# Substitutions in a nanobody designed against a fungal oxidoreductase

Target, an oxidoreductase from leotiomyceta (possibly a single domain): MSLPYQKVLLVGATSGIGAALADKLVENGTFVIAAGRRKENLDQFVAKHGNTKAAAAVVDILRLESIPEFAASIIKEHPDLDCVFLNAGV

Starting nanobody (VHH): EVQLVESGGGLVQTGDSLRLSCAASGSTSGIEIAAWFRQAPGKQRELVARVNFLDTATYADFAKVRFTISRDTAKQTVYLQMSSLRPEDTAVYYCAVQDMFTDYWGQGTQVTVSS

Computed backbone of the complex, before any changes:
Amino acid sequence: MSLPYQKVLLVGATSGIGAALADKLVENGTFVIAAGRRKENLDQFVAKHGNTKAAAAVVDILRLESIPEFAASIIKEHPDLDCVFLNAGV
Amino acid sequence: EVQLVESGGGLVQTGDSLRLSCAASGSTSGIEIAAWFRQAPGKQRELVARVNFLDTATYADFAKVRFTISRDTAKQTVYLQMSSLRPEDTAVYYCAVQDMFTDYWGQGTQVTVSS
């Protein structure tokens, strides 16, 4: 018996290790909110998996003043969020 | 490492209420998900209710009206308020938590509802 994550936010989801992690989480049945700077790459991730299994969210973590508003919008849209992953390779 | 201890079970009558408690101890800095499961004799263990770190709860269909999950993070405690109990609610009730990809389970507390 397990208690799996159902929905996660993954910052840095469109390159390298983050993209592979995002794909693996979706394949294992976790809804993934892919977040990063490049909307086109995020949209390709959503198109690949479908909008019932993935979502996109644009954020620039170098713009620190925008992070509280981004977090608030994510929580409002996804109150069922279970976890946030920060991929340092973004 | 997290240890979970359930309490509040017992023998009650149809229509009664009970509140189950689950006290968490040990290294508990990041419990992301808490849940109650139950297992009746000869049945598979089933989810009753779960609550995430944002206090959003979801319930099994049989529990939606009669049961409420809640948590007190200051006390590291998870609760299940059960109302309008029925004989079919008779089971061992288990507390479970998810902390950084690791599931922790309590040993269970018996709830018996007599007609």
């Amino acid at each position: 018996m397990s208690l799996p994550y159902q929905k996660v936010l993954l910052v840095g989801a469109t390159s390298g290790i983050g993209a592979a992690l995002a794909d693996k989480l979706v394949e294992n049945g976790t809804f993934v909110i892919a977040a990063g700077r490049r909307k086109e790459n995020l949209d390709q991730f959503v198109a690949k998996h479908g909008n019932t299994k993935a979502a996109a969210a644009v954020v620039d973590i170098l713009r620190l003043e925008s992070i509280p508003e981004f977090a608030a919008s994510i929580i409002k849209e996804h109150p069922d969020l279970d976890c946030v992953f920060l991929n340092a390779g973004v | 490492e997290v240890q979970l201890v359930e309490s509040g079970g017992g023998l009650v009558q149809t229509g009664d209420s009970l509140r189950l408690s689950c006290a968490a101890s040990g290294s508990t800095s990041g419990i992301e998900i808490a849940a109650w499961f139950r297992q009746a004799p000869g049945k598979q263990r089933e989810l009753v209710a779960r609550v995430n770190f944002l206090d959003t709860a979801t319930y099994a269909d049989f529990a939606k009206v009669r049961f409420t999950i809640s948590r007190d993070t200051a006390k590291q405690t998870v609760y299940l308020q059960m109302s309008s109990l029925r004989p079919e609610d008779t089971a061992v009730y288990y507390c479970a938590v998810q902390d950084m990809f690791t599931d922790y389970w309590g040993q269970g507390t018996q709830v018996t509802v007599s007609s």

The site comprised the target's N-terminal stretch, M1 to Q6, and a region from helical I75 through a loop (P79, L81, D82) into a strand bearing F85. Binder CDR1, CDR3 and framework residues covered the N-terminal stretch, while CDR2 mainly faced the loop. Numbering is sequential along each chain rather than by an antibody scheme, and residues are the binder's unless assigned to the target.

All structures and binding changes were predicted computationally, and none was confirmed by measurement. Each candidate was made from the template, the best design so far, and its substitutions were kept only if predicted binding improved.

## E to P at position 32 and V to R at position 97

This variant's predicted hold on the target was weaker, and its pose was uncertain. E32 in CDR1 had hydrogen-bonded to and packed against target Y5, while V97 in CDR3 only grazed target L3. Proline's rigidity or arginine's bulk and charge could have been responsible.

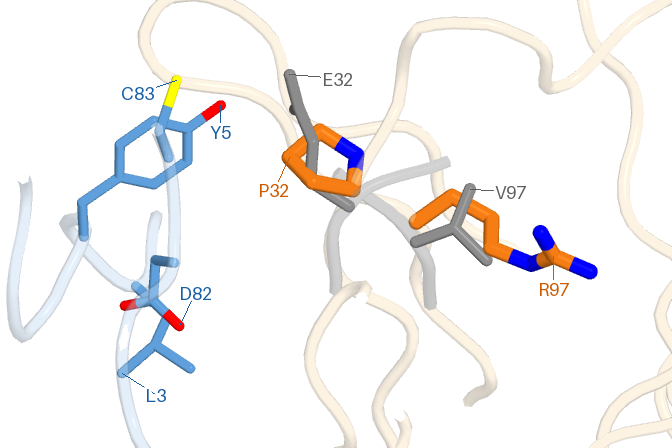
Proline 32 and arginine 97 near target L3, Y5, D82 and C83, with old side chains gray, new ones orange and target residues blue. These views use one predicted model apiece and draw its polar contacts as dashes; only those that persist from model to model count as bonds in the text.

## N to Y at position 52

This substitution was a large predicted loss for binding, with no reliable pose. N52 in CDR2 had hydrogen-bonded to the backbone of target P79 and L81. A bulky ring probably could not reproduce those short-range bonds.

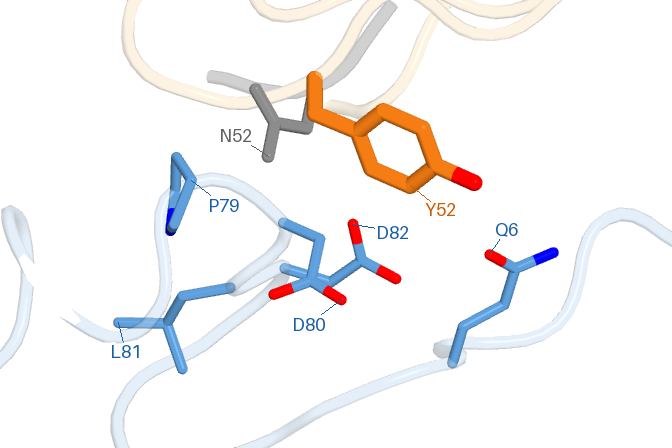
Tyrosine 52, overlaid on the template pose, near target P79, L81 and D82.

## L to F at position 54 and F to Y at position 101

Together, these rendered the modelled binder far less adherent and left its placement unresolved. L54 in CDR2 had packed against target I75 and P79. F101 in CDR3 had contacted target Y5 and F85, with a backbone hydrogen bond to Y5. This candidate could not separate the two effects.

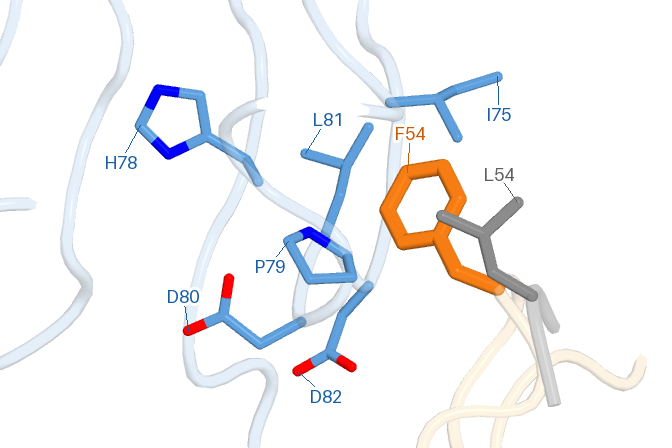
Phenylalanine 54, overlaid on the template pose, near target I75, H78 and P79.

## I to L at position 33

The substitution reduced predicted binding, and no dependable pose emerged. I33 in CDR1 had rested against target L3, Y5 and D82. Leucine is equally large and hydrophobic but branches differently, so shape may have mattered in this template.

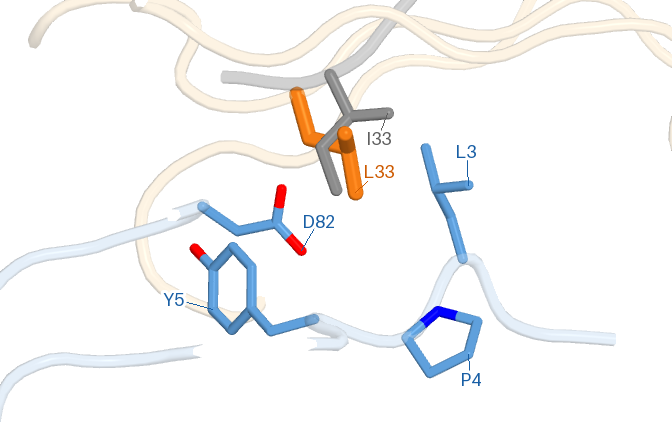
Leucine 33 near target L3, Y5 and D82.

## N to K at position 52

The K52 variant's computed hold was much weaker, without a settled pose. Although target D82 offered a nearby negative charge, a long, flexible lysine was probably a poor replacement for an amide bonded to the target's loop backbone.

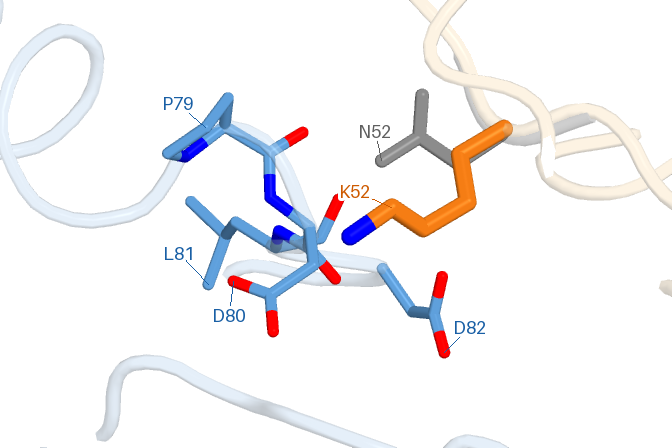
Lysine 52, overlaid on the template pose, beside target P79 to D82.

## R to T at position 50

By prediction, this was a loss for binding, and the complex could not be modelled with confidence. R50 in CDR2 had formed a salt bridge with target D82 and a hydrogen bond with target Q6. Threonine lacks the charge and probably the reach.

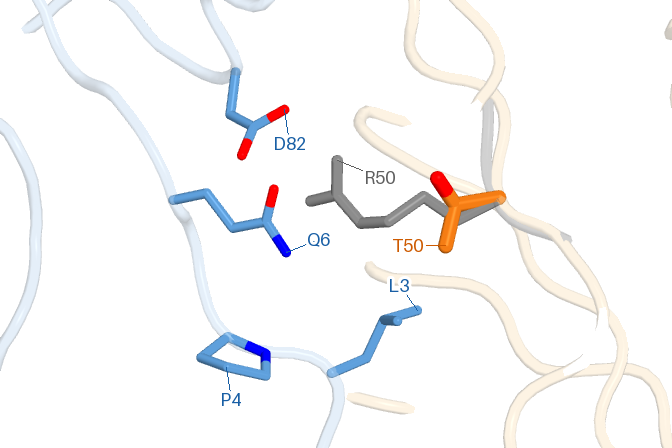
Threonine 50, overlaid on the template pose, with target Q6 and D82.

## T to V at position 56 and D to T at position 103

The pair made the binder much less adherent in the prediction, and its position became unclear. T56 in CDR2 and D103 in CDR3 had hydrogen-bonded to the backbone of target P79 and L3, respectively. Valine removes a hydroxyl and threonine replaces a carboxylate, so either could have cost a bond.

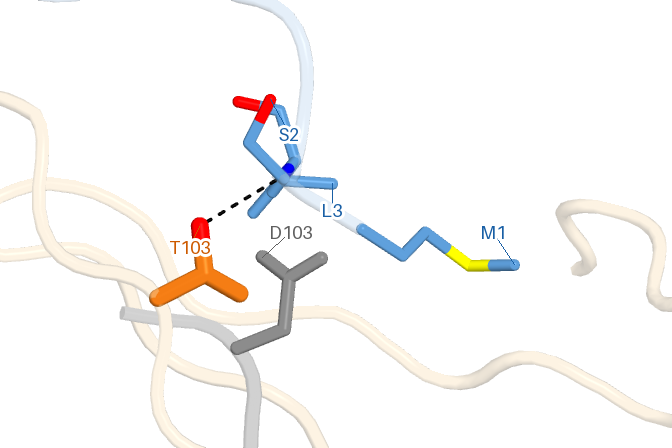
Threonine 103 near target M1, S2 and L3.

## T to G at position 102

This change sharply reduced computed binding and gave no trustworthy pose. T102 had made no persistent target contact, so the contacts offered no explanation. Glycine may have loosened CDR3 between F101 and D103, which both touched the target.

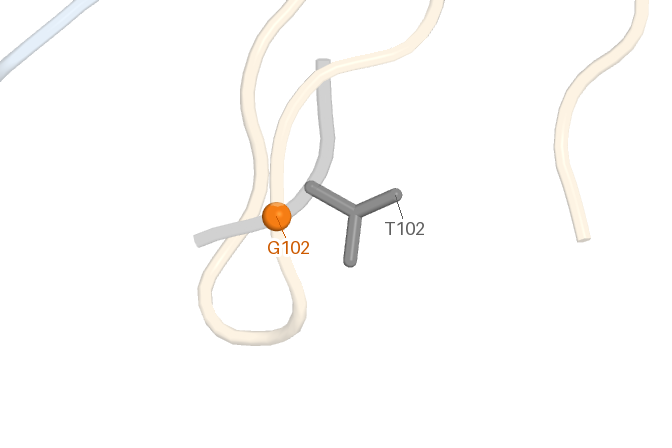
Glycine 102, with no target residue close enough to be drawn.

## F to Y at position 101

The Y101 variant's predicted grip was far weaker, and its pose was undetermined. The added hydroxyl may have been unwelcome where phenylalanine had packed against target Y5 and F85. This substitution alone could account for the earlier loss alongside F54.

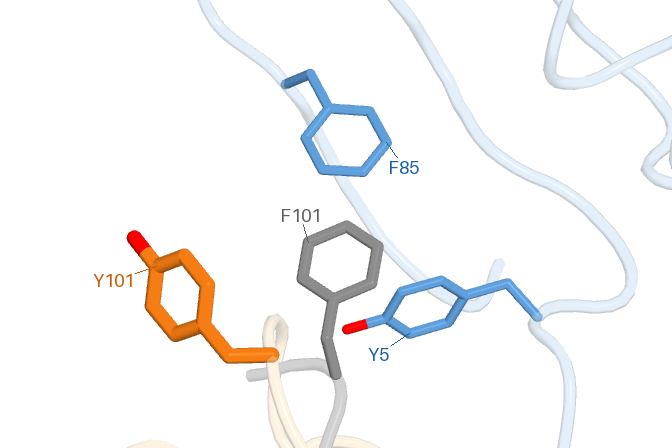
Tyrosine 101 beside target Y5 and F85.

## R to Q at position 50

Glutamine was a major loss for modelled binding, with no convincing placement. It can form hydrogen bonds but no salt bridge with target D82. Like threonine, it suggested that polarity alone could not replace arginine's charge and length.

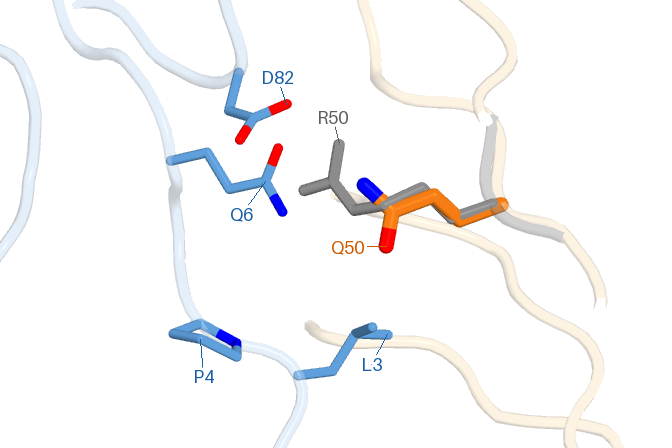
Glutamine 50, overlaid on the template pose, with target Q6 and D82.

## E to S at position 32 and Q to M at position 98

These substitutions rendered the binder more adherent in the prediction, and the candidate became the template. S32 kept a hydrogen bond to target Y5 but no longer packed against it. M98 in CDR3 retained packing against target L3 and Y5, giving up glutamine's bond to the L3 backbone.

Elsewhere, N52 gained contact with target D82, F101 lost its backbone bond to target Y5, and D103 stopped packing against target S2 and L3. These mostly lost contacts did not explain the gain, and neither substitution could be credited separately.

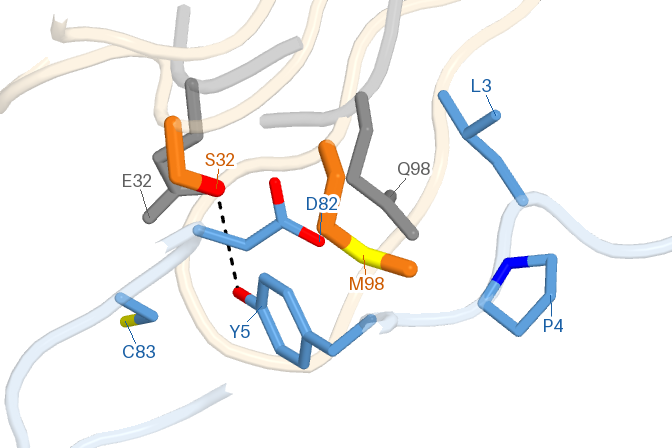
Serine 32 and methionine 98 near target L3, Y5, D82 and C83.

## T to I at position 56

Isoleucine greatly reduced expected binding and left the pose in doubt. Like valine, it lacks the hydroxyl that probably supplied the bond to the backbone of target P79. Hydrophobic packing on that proline was apparently not enough.

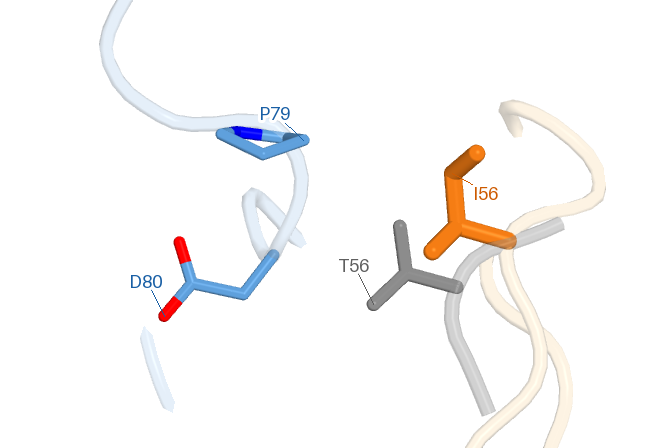
Isoleucine 56 beside target P79 and D80.

## L to F at position 54

The F54 variant's predicted hold was weaker. The ring left target I75 and P79 for target L81, D82 and C83. New contacts included hydrogen bonds from R50 to the target P4 backbone and from N52 to target D82. However, R50 lost its bond to target Q6, N52 its bond to target P79, and F53 its packing on target L81. The larger side chain seemed to shift CDR2 into a poorer fit.

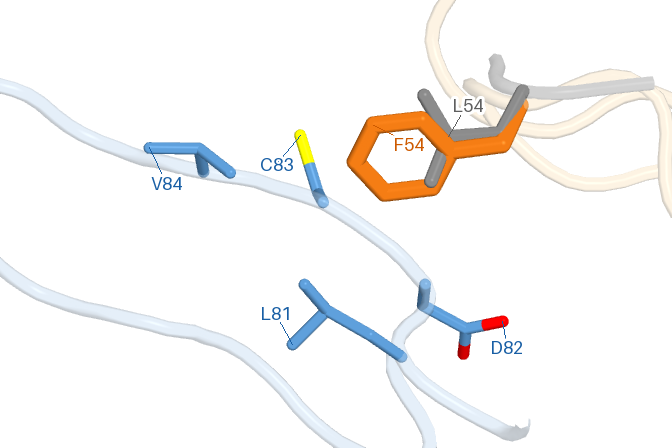
Phenylalanine 54 near target L81 to V84, with the previous binder overlaid on the new pose.

## I to L at position 33

On the template carrying S32 and M98, this substitution was a predicted gain for binding and was carried forward. L33 touched target L3, Y5 and D82, as isoleucine had. S32 gained a bond to the target D82 backbone and M100 packed against target F85, while F101 left target Y5. Since the same substitution had been unfavorable in the starting design, its value apparently depended on position 32, position 98 or both.

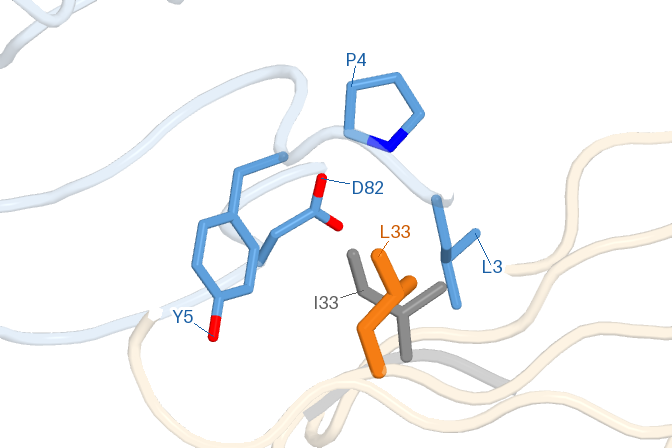
Leucine 33 with target L3, P4, Y5 and D82.

## F to H at position 53

Histidine made the modelled binder far less adherent, with no reliable placement. F53 in CDR2 had lain against target L81, D82 and C83. A smaller, more polar ring probably covered this partly hydrophobic surface less well.

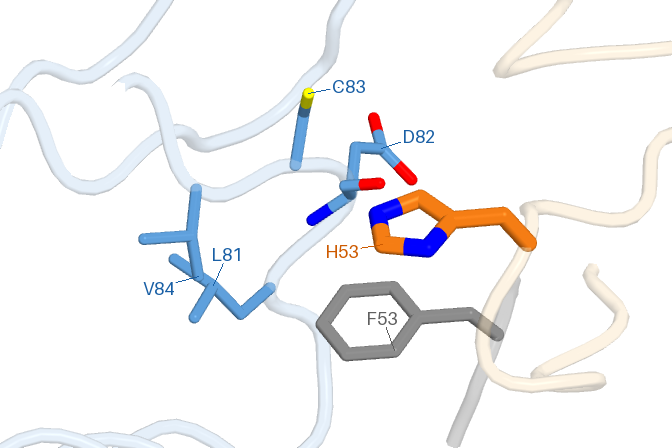
Histidine 53 near target L81 to V84.

## L to Y at position 33

This substitution strongly reduced predicted binding, and the pose was unresolved. The space among target L3, Y5 and D82 had accommodated isoleucine and leucine but was probably too tight for tyrosine.

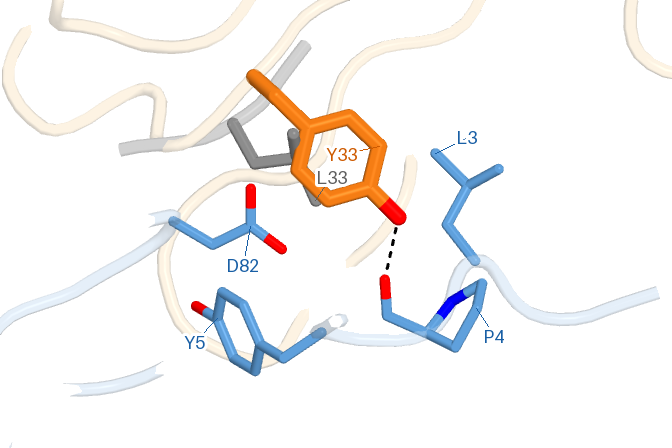
Tyrosine 33 near target L3, Y5 and D82.

## N to K at position 52

On this template too, the K52 variant's computed hold was much weaker and its placement uncertain. N52 had been packing against target L81 and D82 in addition to its backbone bonds, a close fit that lysine was unlikely to match.

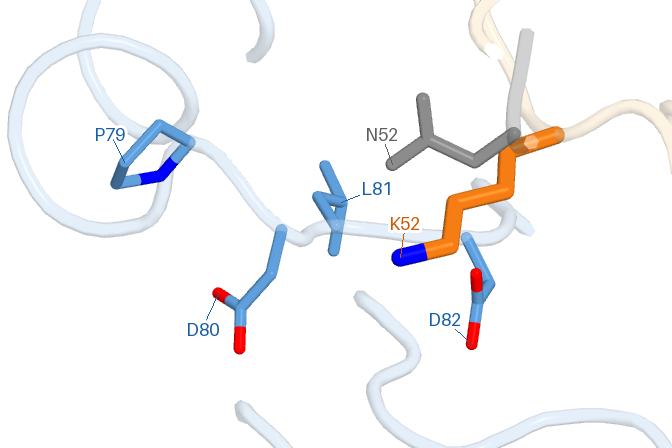
Lysine 52 beside target P79 to D82.

## R to E at position 50 and N to D at position 52

The pair was a large predicted loss for binding and yielded no dependable pose. It removed the salt bridge and introduced two negative charges near target D82, probably causing repulsion. Aspartate also lacks asparagine's hydrogen-bond donor. The individual contributions were not isolated.

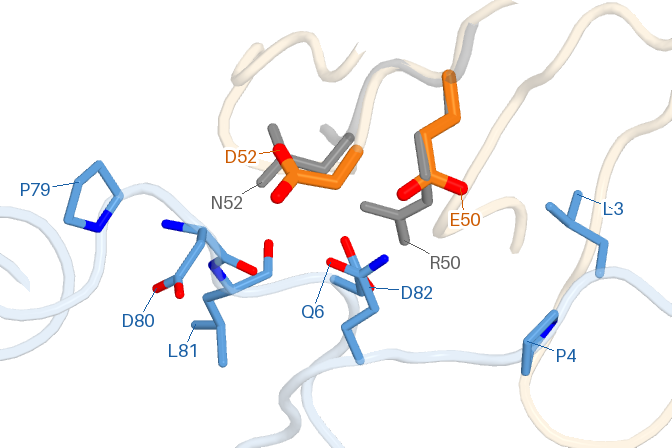
Glutamate 50 and aspartate 52, overlaid on the template pose, near target Q6 and P79 to D82.

## M to K at position 98

Lysine rendered the binder more adherent by prediction and was retained. K98 kept the packing against target L3 and Y5 and restored the bond to the L3 backbone that glutamine had made. R50 also gained a bond to the target P4 backbone, and D103 again packed against target L3. Lysine probably suited the position by combining a long aliphatic stem with a donor tip.

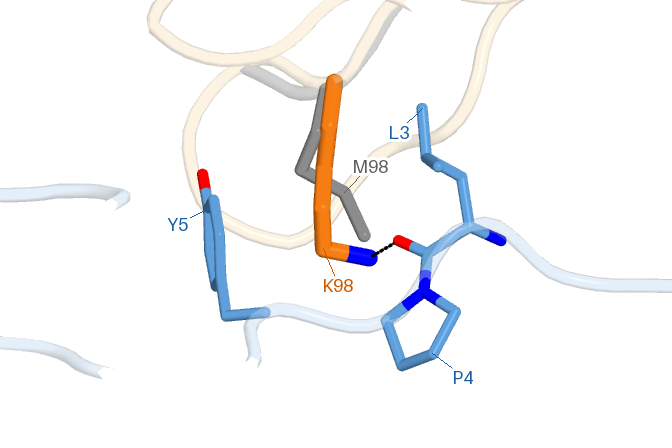
Lysine 98 beside target L3, P4 and Y5.

## Final design and preferences of the site

The best design carried E to S at position 32, I to L at position 33 and Q to K at position 98. Its predicted binding was far better than that of the starting nanobody, and its interface was modelled with confidence.

Final nanobody: EVQLVESGGGLVQTGDSLRLSCAASGSTSGISLAAWFRQAPGKQRELVARVNFLDTATYADFAKVRFTISRDTAKQTVYLQMSSLRPEDTAVYYCAVKDMFTDYWGQGTQVTVSS

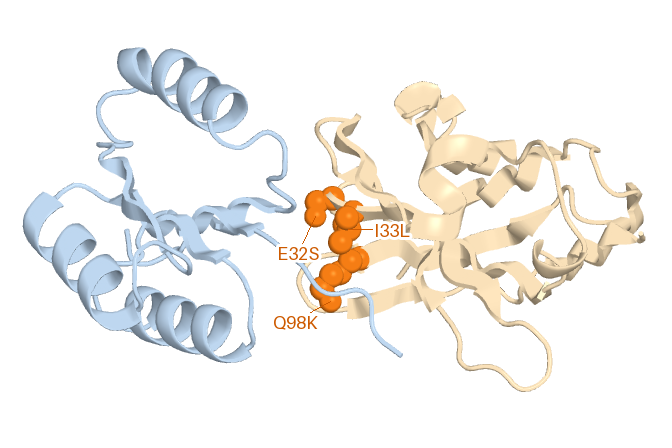
The final complex, with the target pale blue, the binder pale orange and side chains that differ from the start as orange spheres.

Facing the target's loop, the predictions favored an unchanged CDR2. This meant long, cationic R50 for target D82 and Q6, compact N52 and hydroxyl-bearing T56 for backbone hydrogen bonds, and hydrophobic F53 and L54 against target L81, I75 and P79.

Around target L3 and Y5, they favored an aliphatic residue at position 33 and a long hydrogen-bond donor at position 98. Leucine 33 was preferred only in the template with S32 and M98, and S32 ultimately bonded to the target D82 backbone. M100 and F101 covered target F85, with F101 also reaching target L21, while D103 bonded to the target L3 backbone. Framework residues F37, R45 and W105 enclosed target M1 but were never varied.

The predictions disfavored removing the charge at position 50, enlarging position 52, making position 56 hydrophobic, and placing an acidic pair near target D82. They also disfavored aromatic rings at positions 33 and 54, more polar rings at positions 53 and 101, and glycine at position 102.